The site on this target, a DUF1844 domain-containing protein from a Vulcanimicrobiota bacterium, posed a mixed chemical problem. Its helices presented greasy leucines, methionines and alanines among acidic side chains, and a neighbouring loop carried both negative and positive charge. The binder, an antibody Fv, had to cover the nonpolar surface without stranding the polar groups around it.

Target sequence: MPTVDRMLLEIITTLMLSAHAYLGESPERAADPPSAEIAIDVASVAFERVKERLSSDERLALVQMLTDIRLLYVRKRDA

Starting heavy and light chains: VH: QVQLQESGPGLVKPSETLSLTCSISGVSINSLIWSWIRQSPGKGLEWIGYIHYSDVINYNPSLKSRLTISVDTSKNQFSLKITSVTAADTAVYYCASTRVANFSGADYWGQGTPVTVSS VL: EIVLTQSPATLSVSPGGRASLSCRASQSVTSLFSWYQQKPGQAPRLVIYGVSSLATDISPRFSGSRSGTDFNLTISRMQSGDFAVYFCQQSRNFRFTFGQGTKLEIK

Computed backbone of the complex, before any changes:
């Protein structure tokens, strides 16, 4: 069983991947912005709880991923 | 420790379906992105597509109408099908894996399997 | 959609010398950026991930850097095993694209 830090890192990244798919960026999944919002919200909370335990490279990558997905969410919600 | 191995026919006729399997050992499925990547003569590497164990699939848009990627967890394998192949699909095909946390790079690669599309 | 253009196509370096390889992205990419080494008859091998982090068992003679959309791989004190083809890769928005490669050969 991986440590909780490694589990949360995977969960956060998986939620962001799922949010990306829910925002119509994967044609294999129907667009569903409300589900994307849930995924982004949970990923954000998990990131805040674990960020000081991650390496600086991991923290930077997650900040950039979250920023990208939040901007995409706003764009898709307002379209 | 982590090992990936491609298998499948090395010769496929035009218009038929290319079908490959990647056998996996020594790694947790839940931590990985499972990718197919090809390398054609004179070209660089081309991402074909990937699947995450959570059933999120992304295909290269230029190929996606012809692609199927799937996972068989009972056999610890994932597979690639490309329909309606042409000479442009002749390449060495690699399976590869990336940790979700290392999403910027593929840590593990199979040895590659050459596939020729020829009449 | 994001194109990675590597330069030069071929770089000749004397053993013991220093190599600098360039990769330019056609638009902004994230820090999810990697470099691979490929020797003849072998699969690619990850050498750098996250712009500048060394992959497992990679010599600190390898270093990666970024300035805007320009990325560089530097290899100091070139050894015989370093002569290979090198590829850059980016994965912004969960989509992978690769550069076309730079062949690093003995001068």
């Amino acid at each position: 069983m991986p440590t909780v830090d490694r589990m949360l890192l995977e969960i956060i990244t998986t939620l962001m991947l799922s949010a990306h798919a829910y925002l119509g960026e994967s044609p294999e999944r129907a667009a569903d912005p409300p589900s994307a919002e849930i995924a982004i919200d949970v990923a954000s909370v998990a990131f805040e709880r674990v960020k000081e335990r991650l390496s600086s490279d991991e923290r930077l990558a997650l900040v950039q991923m979250l920023t990208d997905i939040r901007l995409l969410y706003v764009r898709k919600r307002d379209a | 420790q982590v090992q990936l191995q491609e298998s499948g026919p090395g010769l496929v006729k035009p218009s038929e379906t290319l079908s490959l399997t990647c056998s996996i050992s020594g790694v947790s499925i839940n931590s990985l992105i499972w990718s197919w990547i090809r390398q054609s003569p004179g070209k660089g590497l081309e991402w074909i597509g990937y699947i995450h164990y959570s059933d999120v699939i992304n295909y290269n848009p230029s190929l996606k109408s012809r692609l199927t990627i799937s996972v068989d967890t009972s056999k610890n394998q994932f597979s690639l099908k490309i329909t309606s192949v042409t000479a442009a699909d002749t390449a060495v095909y690699y399976c590869a894996s990336t940790r979700v946390a290392n999403f910027s790079g593929a840590d593990y690669w199979g040895q590659g399997t050459p596939v020729t599309v020829s009449s | 959609e994001i194109v990675l253009t590597q330069s030069p196509a071929t770089l000749s370096v004397s053993p013991g010398g220093r190599a600098s390889l360039s990769c330019r992205a056609s638009q902004s990419v994230t820090s999810l950026f990697s470099w691979y080494q490929q020797k003849p008859g072998q699969a690619p091998r990850l050498v750098i991930y996250g712009v500048s982090s060394l992959a497992t068992d990679i010599s600190p003679r390898f270093s990666g850097s970024r300035s805007g959309t320009d990325f560089n791989l530097t290899i100091s004190r070139m050894q015989s095993g370093d002569f290979a083809v090198y590829f850059c890769q980016q994965s912004r928005n969960f989509r992978f694209t690769f550069g076309q490669g730079t062949k690093l050969e003995i001068k």

Every structure and effect on binding described here was computed, so each is a plausible estimate rather than a measurement. Numbering runs sequentially along each chain, and antibody residues are marked heavy or light. Each round altered the parent, meaning the best design up to that point.

## Round 1: light 31

Light serine 31, in CDR-L1, was changed to glycine. The serine had made a backbone hydrogen bond with target Gln64. The complex was predicted to be much tighter than with the starting design, and the variant became the parent.

The glycine only grazed target Leu60 and Ala61, and light Thr30 stopped packing against target Gln64. The gains appeared far away: heavy Ile33 met target Leu17, while heavy Asp55 formed a backbone hydrogen bond with target Ser26 and a salt bridge with Arg29. Removing a side chain here may have let the whole antibody settle more favorably.

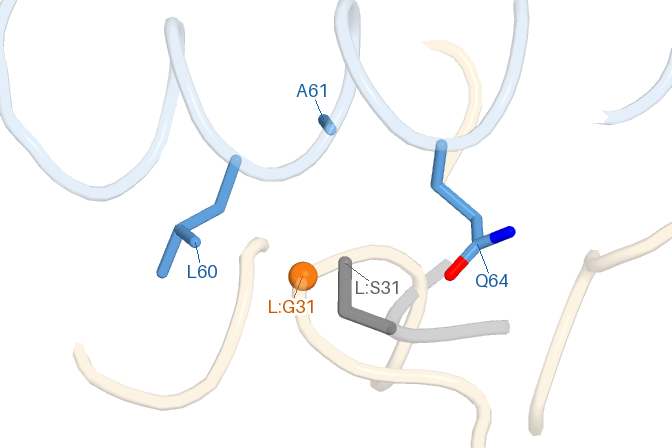
Light serine 31 to glycine near target Leu60, Ala61 and Gln64, with the old side chain in gray, the new residue in orange and the target's residues in blue. Throughout, dashed lines are the polar contacts of just the one model drawn; the text follows the consensus of the predictions, so the two can differ.

## Round 2: heavy 59

Heavy tyrosine 59, which rested against target Pro27 from CDR-H2, was changed to tryptophan. With the parent as baseline, this lowered the predicted affinity, and it was dropped.

The larger ring reached target Glu25 and Ser26 as well as Pro27. However, heavy Asp55 lost its contacts with target Ser26 and Glu28, and heavy Val56 left target Ala21. The extra bulk probably dislodged its neighbours.

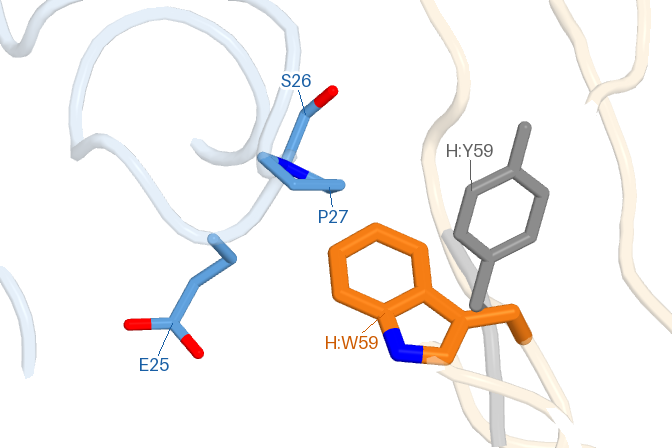
Heavy tyrosine 59 to tryptophan beside target Glu25, Ser26 and Pro27.

## Round 3: heavy 101

Heavy alanine 101, in CDR-H3, touched target Arg6 and was changed to tyrosine. Binding was expected to decrease, so the parent stayed.

The tyrosine spread across target Arg6, Leu9 and Glu10, but heavy Asp55 lost target Glu28 and Arg29, and heavy Asn58 lost target His20. A large ring here may have tilted the antibody away from better contacts.

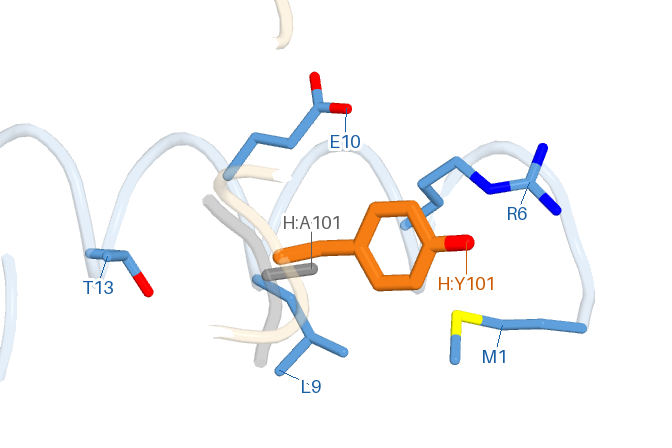
Heavy alanine 101 to tyrosine among target Arg6, Leu9, Glu10 and Thr13.

## Round 4: light 28 and 32

Two CDR-L1 substitutions came together: light serine 28 to isoleucine and light leucine 32 to aspartate. The serine had brushed target Gln64, while the leucine had lain against target Ala61, Gln64 and Met65. The variant's predicted hold was far looser than the parent's, and it was discarded.

No reliable pose emerged, so its contacts could not be read. Burying a charge against alanine and methionine would be costly, which made the aspartate a plausible cause, although neither substitution was tested alone.

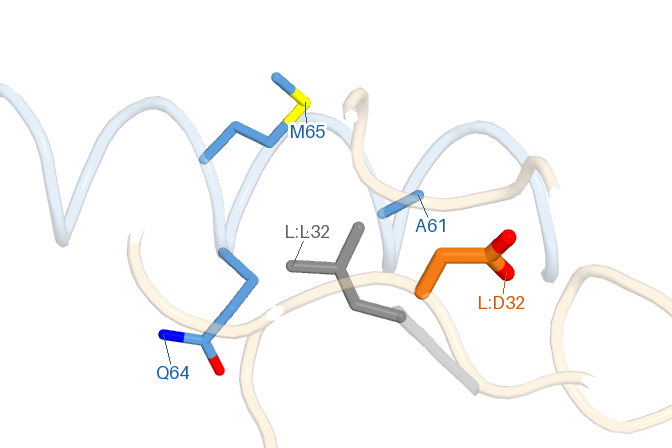
Light leucine 32 to aspartate, laid onto the parent's pose beside target Ala61, Gln64 and Met65.

## Round 5: heavy 55

Heavy aspartate 55, in CDR-H2, was changed to serine. The aspartate had made a backbone hydrogen bond with target Ser26, packed against Glu28 and paired with Arg29. The resulting complex was likely looser, and the aspartate was kept.

The serine only skimmed target Ser26 and Glu28. Heavy Ala101 gained target Leu9, while heavy Asn58 lost target His20. A short, neutral side chain could not replace the salt bridge, which presumably helped anchor the target's loop.

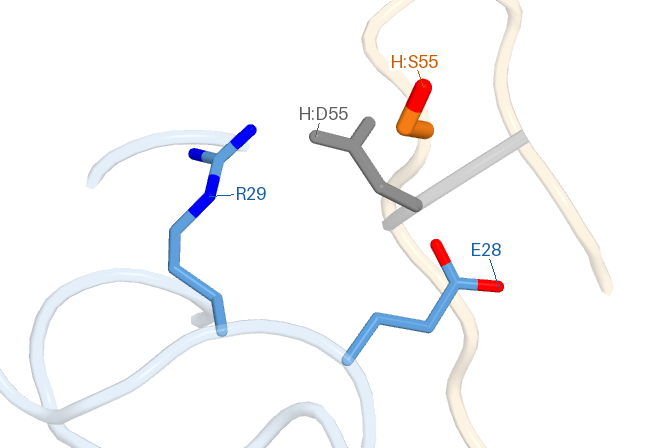
Heavy aspartate 55 to serine near target Glu28 and Arg29.

## Round 6: heavy 57 and light 53

This round changed heavy isoleucine 57 to threonine and light serine 53 to asparagine. The isoleucine had packed against target Pro27 and Glu28, with a backbone hydrogen bond to Ser26. The serine, in CDR-L2, had only grazed target Asp57. The pair reduced the computed affinity and was not kept.

The threonine retained the backbone bond and added hydrogen bonds to target Ser26 and Glu28, but lost Pro27. The asparagine found no stable partner, and heavy Asp55 lost its hold on the target's loop. The new bonds apparently did not repay these losses, though the two substitutions could not be judged separately.

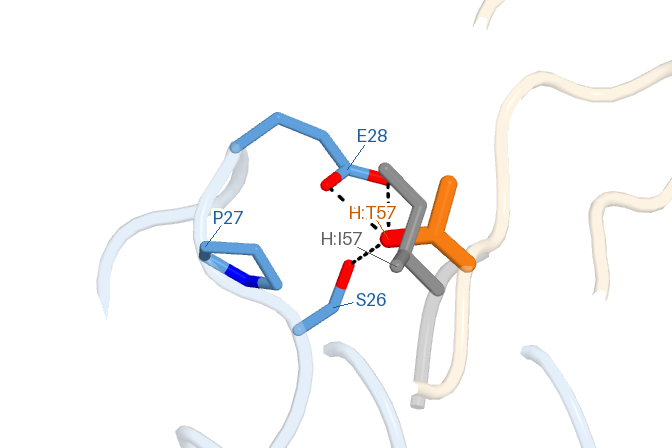
Heavy isoleucine 57 to threonine beside target Ser26, Pro27 and Glu28.

## Round 7: heavy 52

Heavy histidine 52, in CDR-H2, lightly touched target Thr14 and Leu17 and was changed to phenylalanine. Binding was expected to increase, and this variant became the parent.

The phenylalanine packed against target Leu17 with no other contacts gained or lost. A nonpolar ring probably suited the leucine better than histidine, whose nitrogens need polar partners when buried.

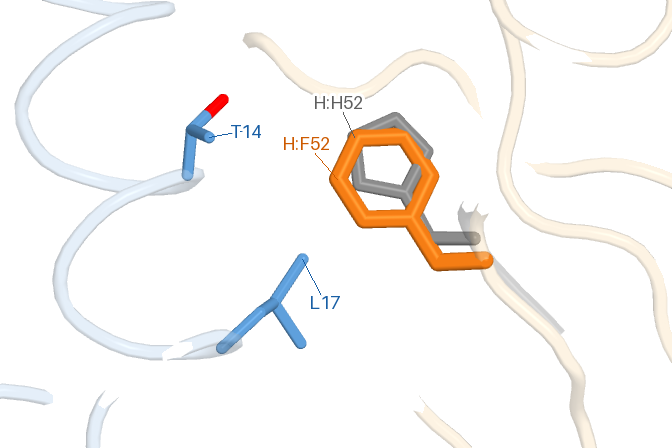
Heavy histidine 52 to phenylalanine near target Thr14 and Leu17.

## Round 8: heavy 54

Heavy serine 54, a CDR-H2 residue just within reach of target Glu28, was changed to proline. The modelled hold was neither firmer nor looser, so the parent remained.

The proline made no consistent target contact, although heavy Asp55 now also packed against target Arg29. The loop seemed to tolerate a stiffer backbone here without profiting from it.

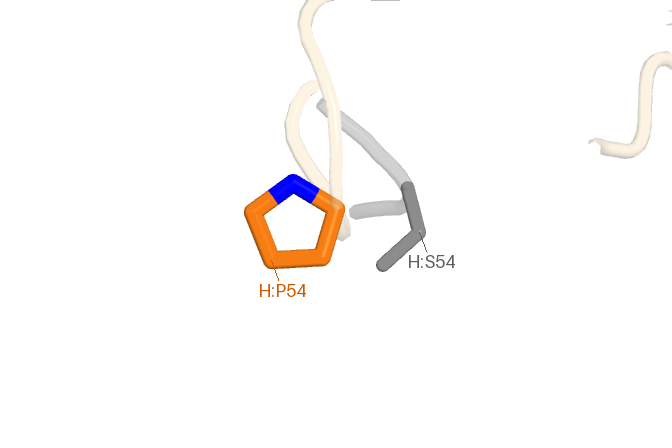
Heavy serine 54 to proline, with no target residue close enough to be drawn.

## Round 9: light 31

Light glycine 31, which skimmed target Asp57, Leu60 and Ala61, was changed to isoleucine. The complex was predicted to be much looser, and the glycine stayed.

The isoleucine pressed against target Asp57 and Ala61. Light Thr30 traded its hydrogen bond to the target Leu60 backbone for packing against Gln64, and light Phe94 lost target Ile69. With glycine favored over both serine and isoleucine, this position seemed to need close approach to the helix, or a backbone shape that glycine adopts most easily.

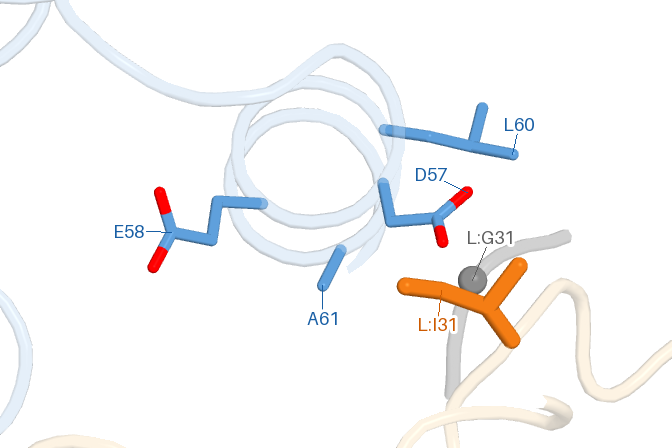
Light glycine 31 to isoleucine beside target Asp57, Leu60 and Ala61.

## Round 10: light 52

Light serine 52, in CDR-L2, hydrogen-bonded to target Asp57 and was changed to arginine. Predicted affinity stayed near the parent's, and the substitution was not adopted.

The arginine formed a salt bridge with target Asp57, while light Thr30 again exchanged its bond to target Leu60 for contact with Gln64. The ion pair may have been worth little more than the hydrogen bond it replaced, since charged groups pay to shed water.

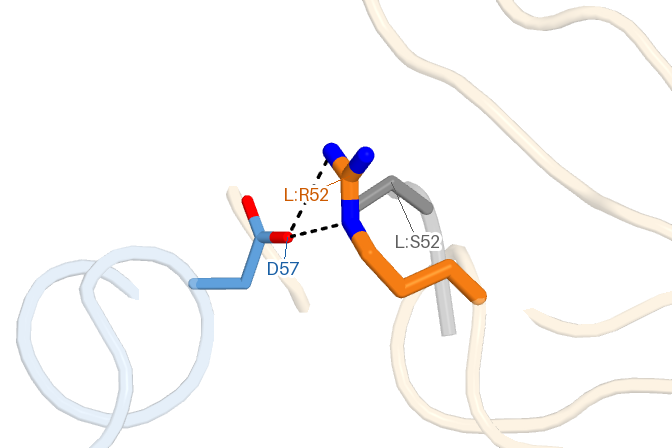
Light serine 52 to arginine beside target Asp57.

## Round 11: light 52 and 53

Light serine 52 to tryptophan was combined with light serine 53 to leucine. The first serine had hydrogen-bonded to target Asp57, and the second had no regular contact. Binding was expected to fall steeply, and both substitutions were dropped.

The tryptophan scarcely met target Asp57, and the leucine found no lasting contact. Across the interface, heavy Asp55, Val56 and Asn58 lost target Glu28, Leu17 and His20, respectively. Together, the greasy side chains probably deprived the target's aspartate of a partner and shifted the pose.

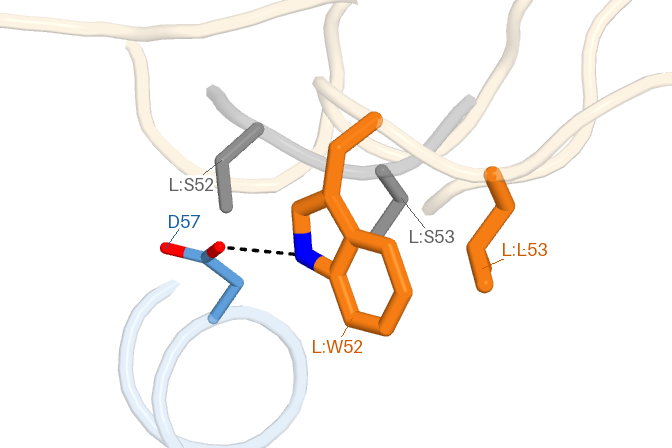
Light serine 52 to tryptophan and light serine 53 to leucine near target Asp57.

## Round 12: heavy 52

Heavy phenylalanine 52, packed against target Leu17, was changed to serine. Judged against the parent, the predicted hold was far looser, so phenylalanine was retained.

The serine hardly reached target Leu17. Heavy Ser54 gained a backbone hydrogen bond to target Arg29, but heavy Asp55 lost its contacts with target Ser26, Glu28 and Arg29. Taken with the histidine comparison, this suggested that both size and nonpolar character mattered here.

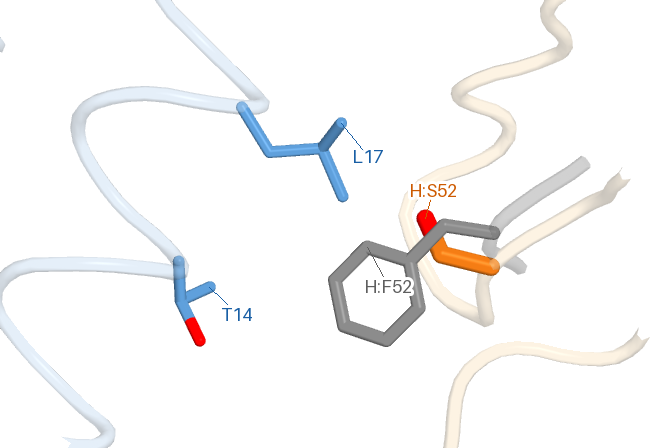
Heavy phenylalanine 52 to serine near target Thr14 and Leu17.

## Round 13: heavy 54

Heavy serine 54, at the fringe of target Glu28, was changed to valine. The complex was likely about as tight as before, and the parent was unchanged.

The valine also just brushed target Glu28. Serine, proline and valine fared alike, presumably because this position lay largely outside the interface.

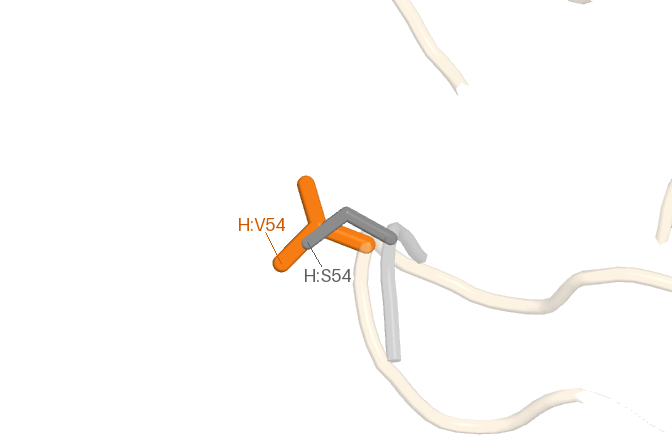
Heavy serine 54 to valine, with no target residue near enough to be shown.

## Round 14: light 94

Light phenylalanine 94, in CDR-L3, was changed to tyrosine. Its ring had nestled among target Met16, Leu17, His20, Met65 and Ile69. Computed affinity held roughly at baseline, and the phenylalanine stayed.

The tyrosine preserved that packing and added a hydrogen bond to the target Met65 backbone, while heavy Val100 lost target Thr14. The ring probably did the main work, with the new bond roughly repaying the cost of burying a hydroxyl.

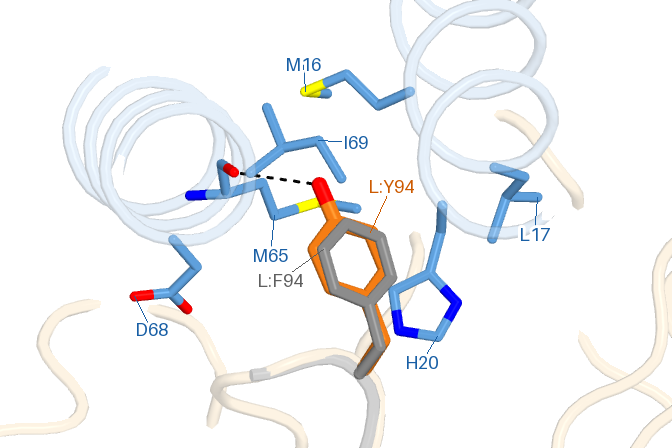
Light phenylalanine 94 to tyrosine among target Met16, Leu17, His20, Met65 and Ile69.

## Round 15: heavy 101 and light 32

Heavy alanine 101 to serine was paired with light leucine 32 to serine. In this parent, the alanine touched target Glu10, and the leucine covered target Ala61, Gln64 and Met65. Binding was expected to stay about level, and the pair was not carried forward.

Heavy Ser101 still met target Glu10, but light Ser32 only grazed target Ala61. The contacts did not explain why the lost packing cost so little. Either the leucine was dispensable or the other substitution compensated.

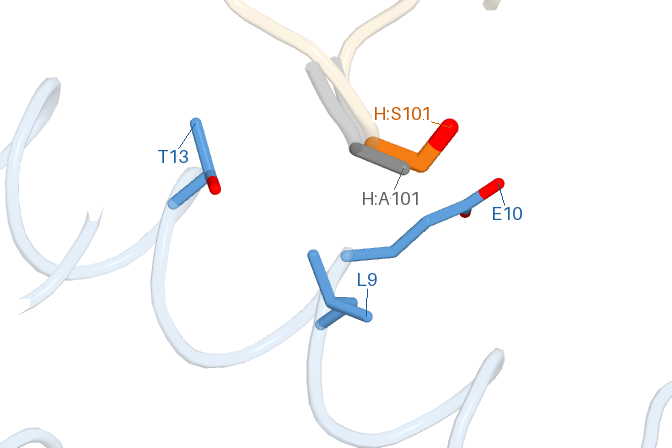
Heavy alanine 101 to serine near target Leu9, Glu10 and Thr13.

## Round 16: heavy 32 and light 30

Heavy leucine 32 to alanine came with light threonine 30 to glycine. The leucine, in CDR-H1, had no persistent target contact, while the threonine, in CDR-L1, hydrogen-bonded to the target Leu60 backbone. The modelled hold was firmer, and this variant became the parent.

The alanine remained out of contact, the glycine only skimmed target Leu60 and Gln64, and heavy Val100 lost target Thr14. These contacts did not account for the gain. Smaller residues may have eased the fit of either loop, but neither substitution could be credited alone.

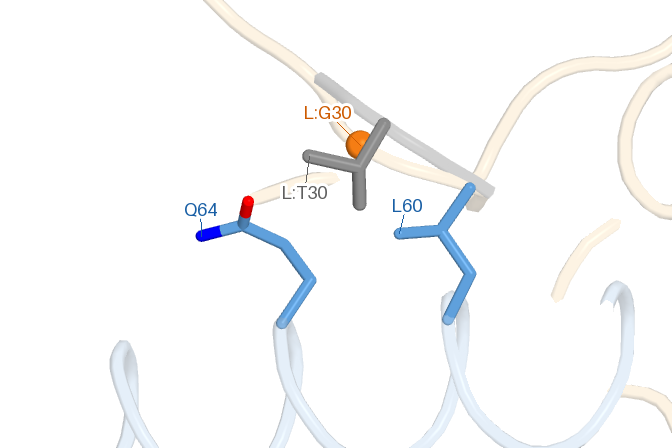
Light threonine 30 to glycine near target Leu60 and Gln64.

## Round 17: light 28

Light serine 28, which lightly touched target Gln64, was changed to glycine. The predicted complex was essentially no different in strength, so the parent stood.

The glycine had no steady contact with the target. The serine had probably contributed little from this edge of the site.

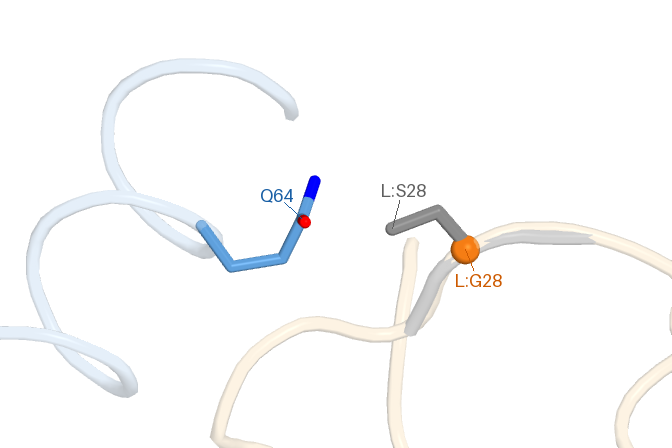
Light serine 28 to glycine near target Gln64.

## What the predictions favor

The best design came from round 16. It carried light serine 31 to glycine, heavy histidine 52 to phenylalanine, heavy leucine 32 to alanine and light threonine 30 to glycine. It was predicted to bind far better than the starting design, with a confidently modelled interface.

Final heavy and light chains: VH: QVQLQESGPGLVKPSETLSLTCSISGVSINSAIWSWIRQSPGKGLEWIGYIFYSDVINYNPSLKSRLTISVDTSKNQFSLKITSVTAADTAVYYCASTRVANFSGADYWGQGTPVTVSS VL: EIVLTQSPATLSVSPGGRASLSCRASQSVGGLFSWYQQKPGQAPRLVIYGVSSLATDISPRFSGSRSGTDFNLTISRMQSGDFAVYFCQQSRNFRFTFGQGTKLEIK

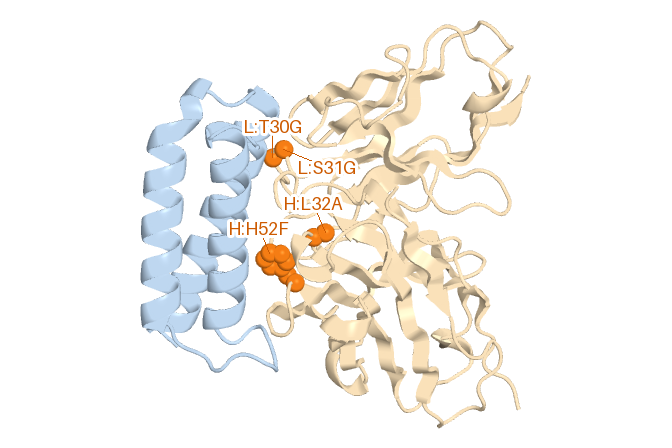
The whole final complex, with the target in pale blue, the binder in pale orange and the side chains that differ from the start as orange spheres.

The predictions favored a nonpolar core around target Leu17, which was covered by heavy Ile33, Tyr50, Phe52, Val56 and Phe103 and by light Phe94. Phenylalanine was the best residue tried at heavy 52, while phenylalanine and tyrosine served equally at light 94.

Around that core, the favored design matched polar groups. Heavy Asp55 paired with target Arg29, and heavy Ile57 and Tyr59 rested against target Pro27. Light Arg92 paired with target Asp68, and light Ser52 and Ser53 hydrogen-bonded to target Asp57. Facing target Leu60 and Ala61, glycine was strongly preferred at light 31, and the best design also had it at light 30.

The predictions disfavored added bulk at light 31, heavy 59 and heavy 101, and serine at heavy 52 or 55. On the weaker evidence of paired substitutions, they also argued against a negative charge at light 32, threonine at heavy 57 and greasy residues facing target Asp57. Extra local contacts were a poor guide on their own, because several variants that gained them were predicted to bind less well as heavy Asp55 slipped from the target's loop.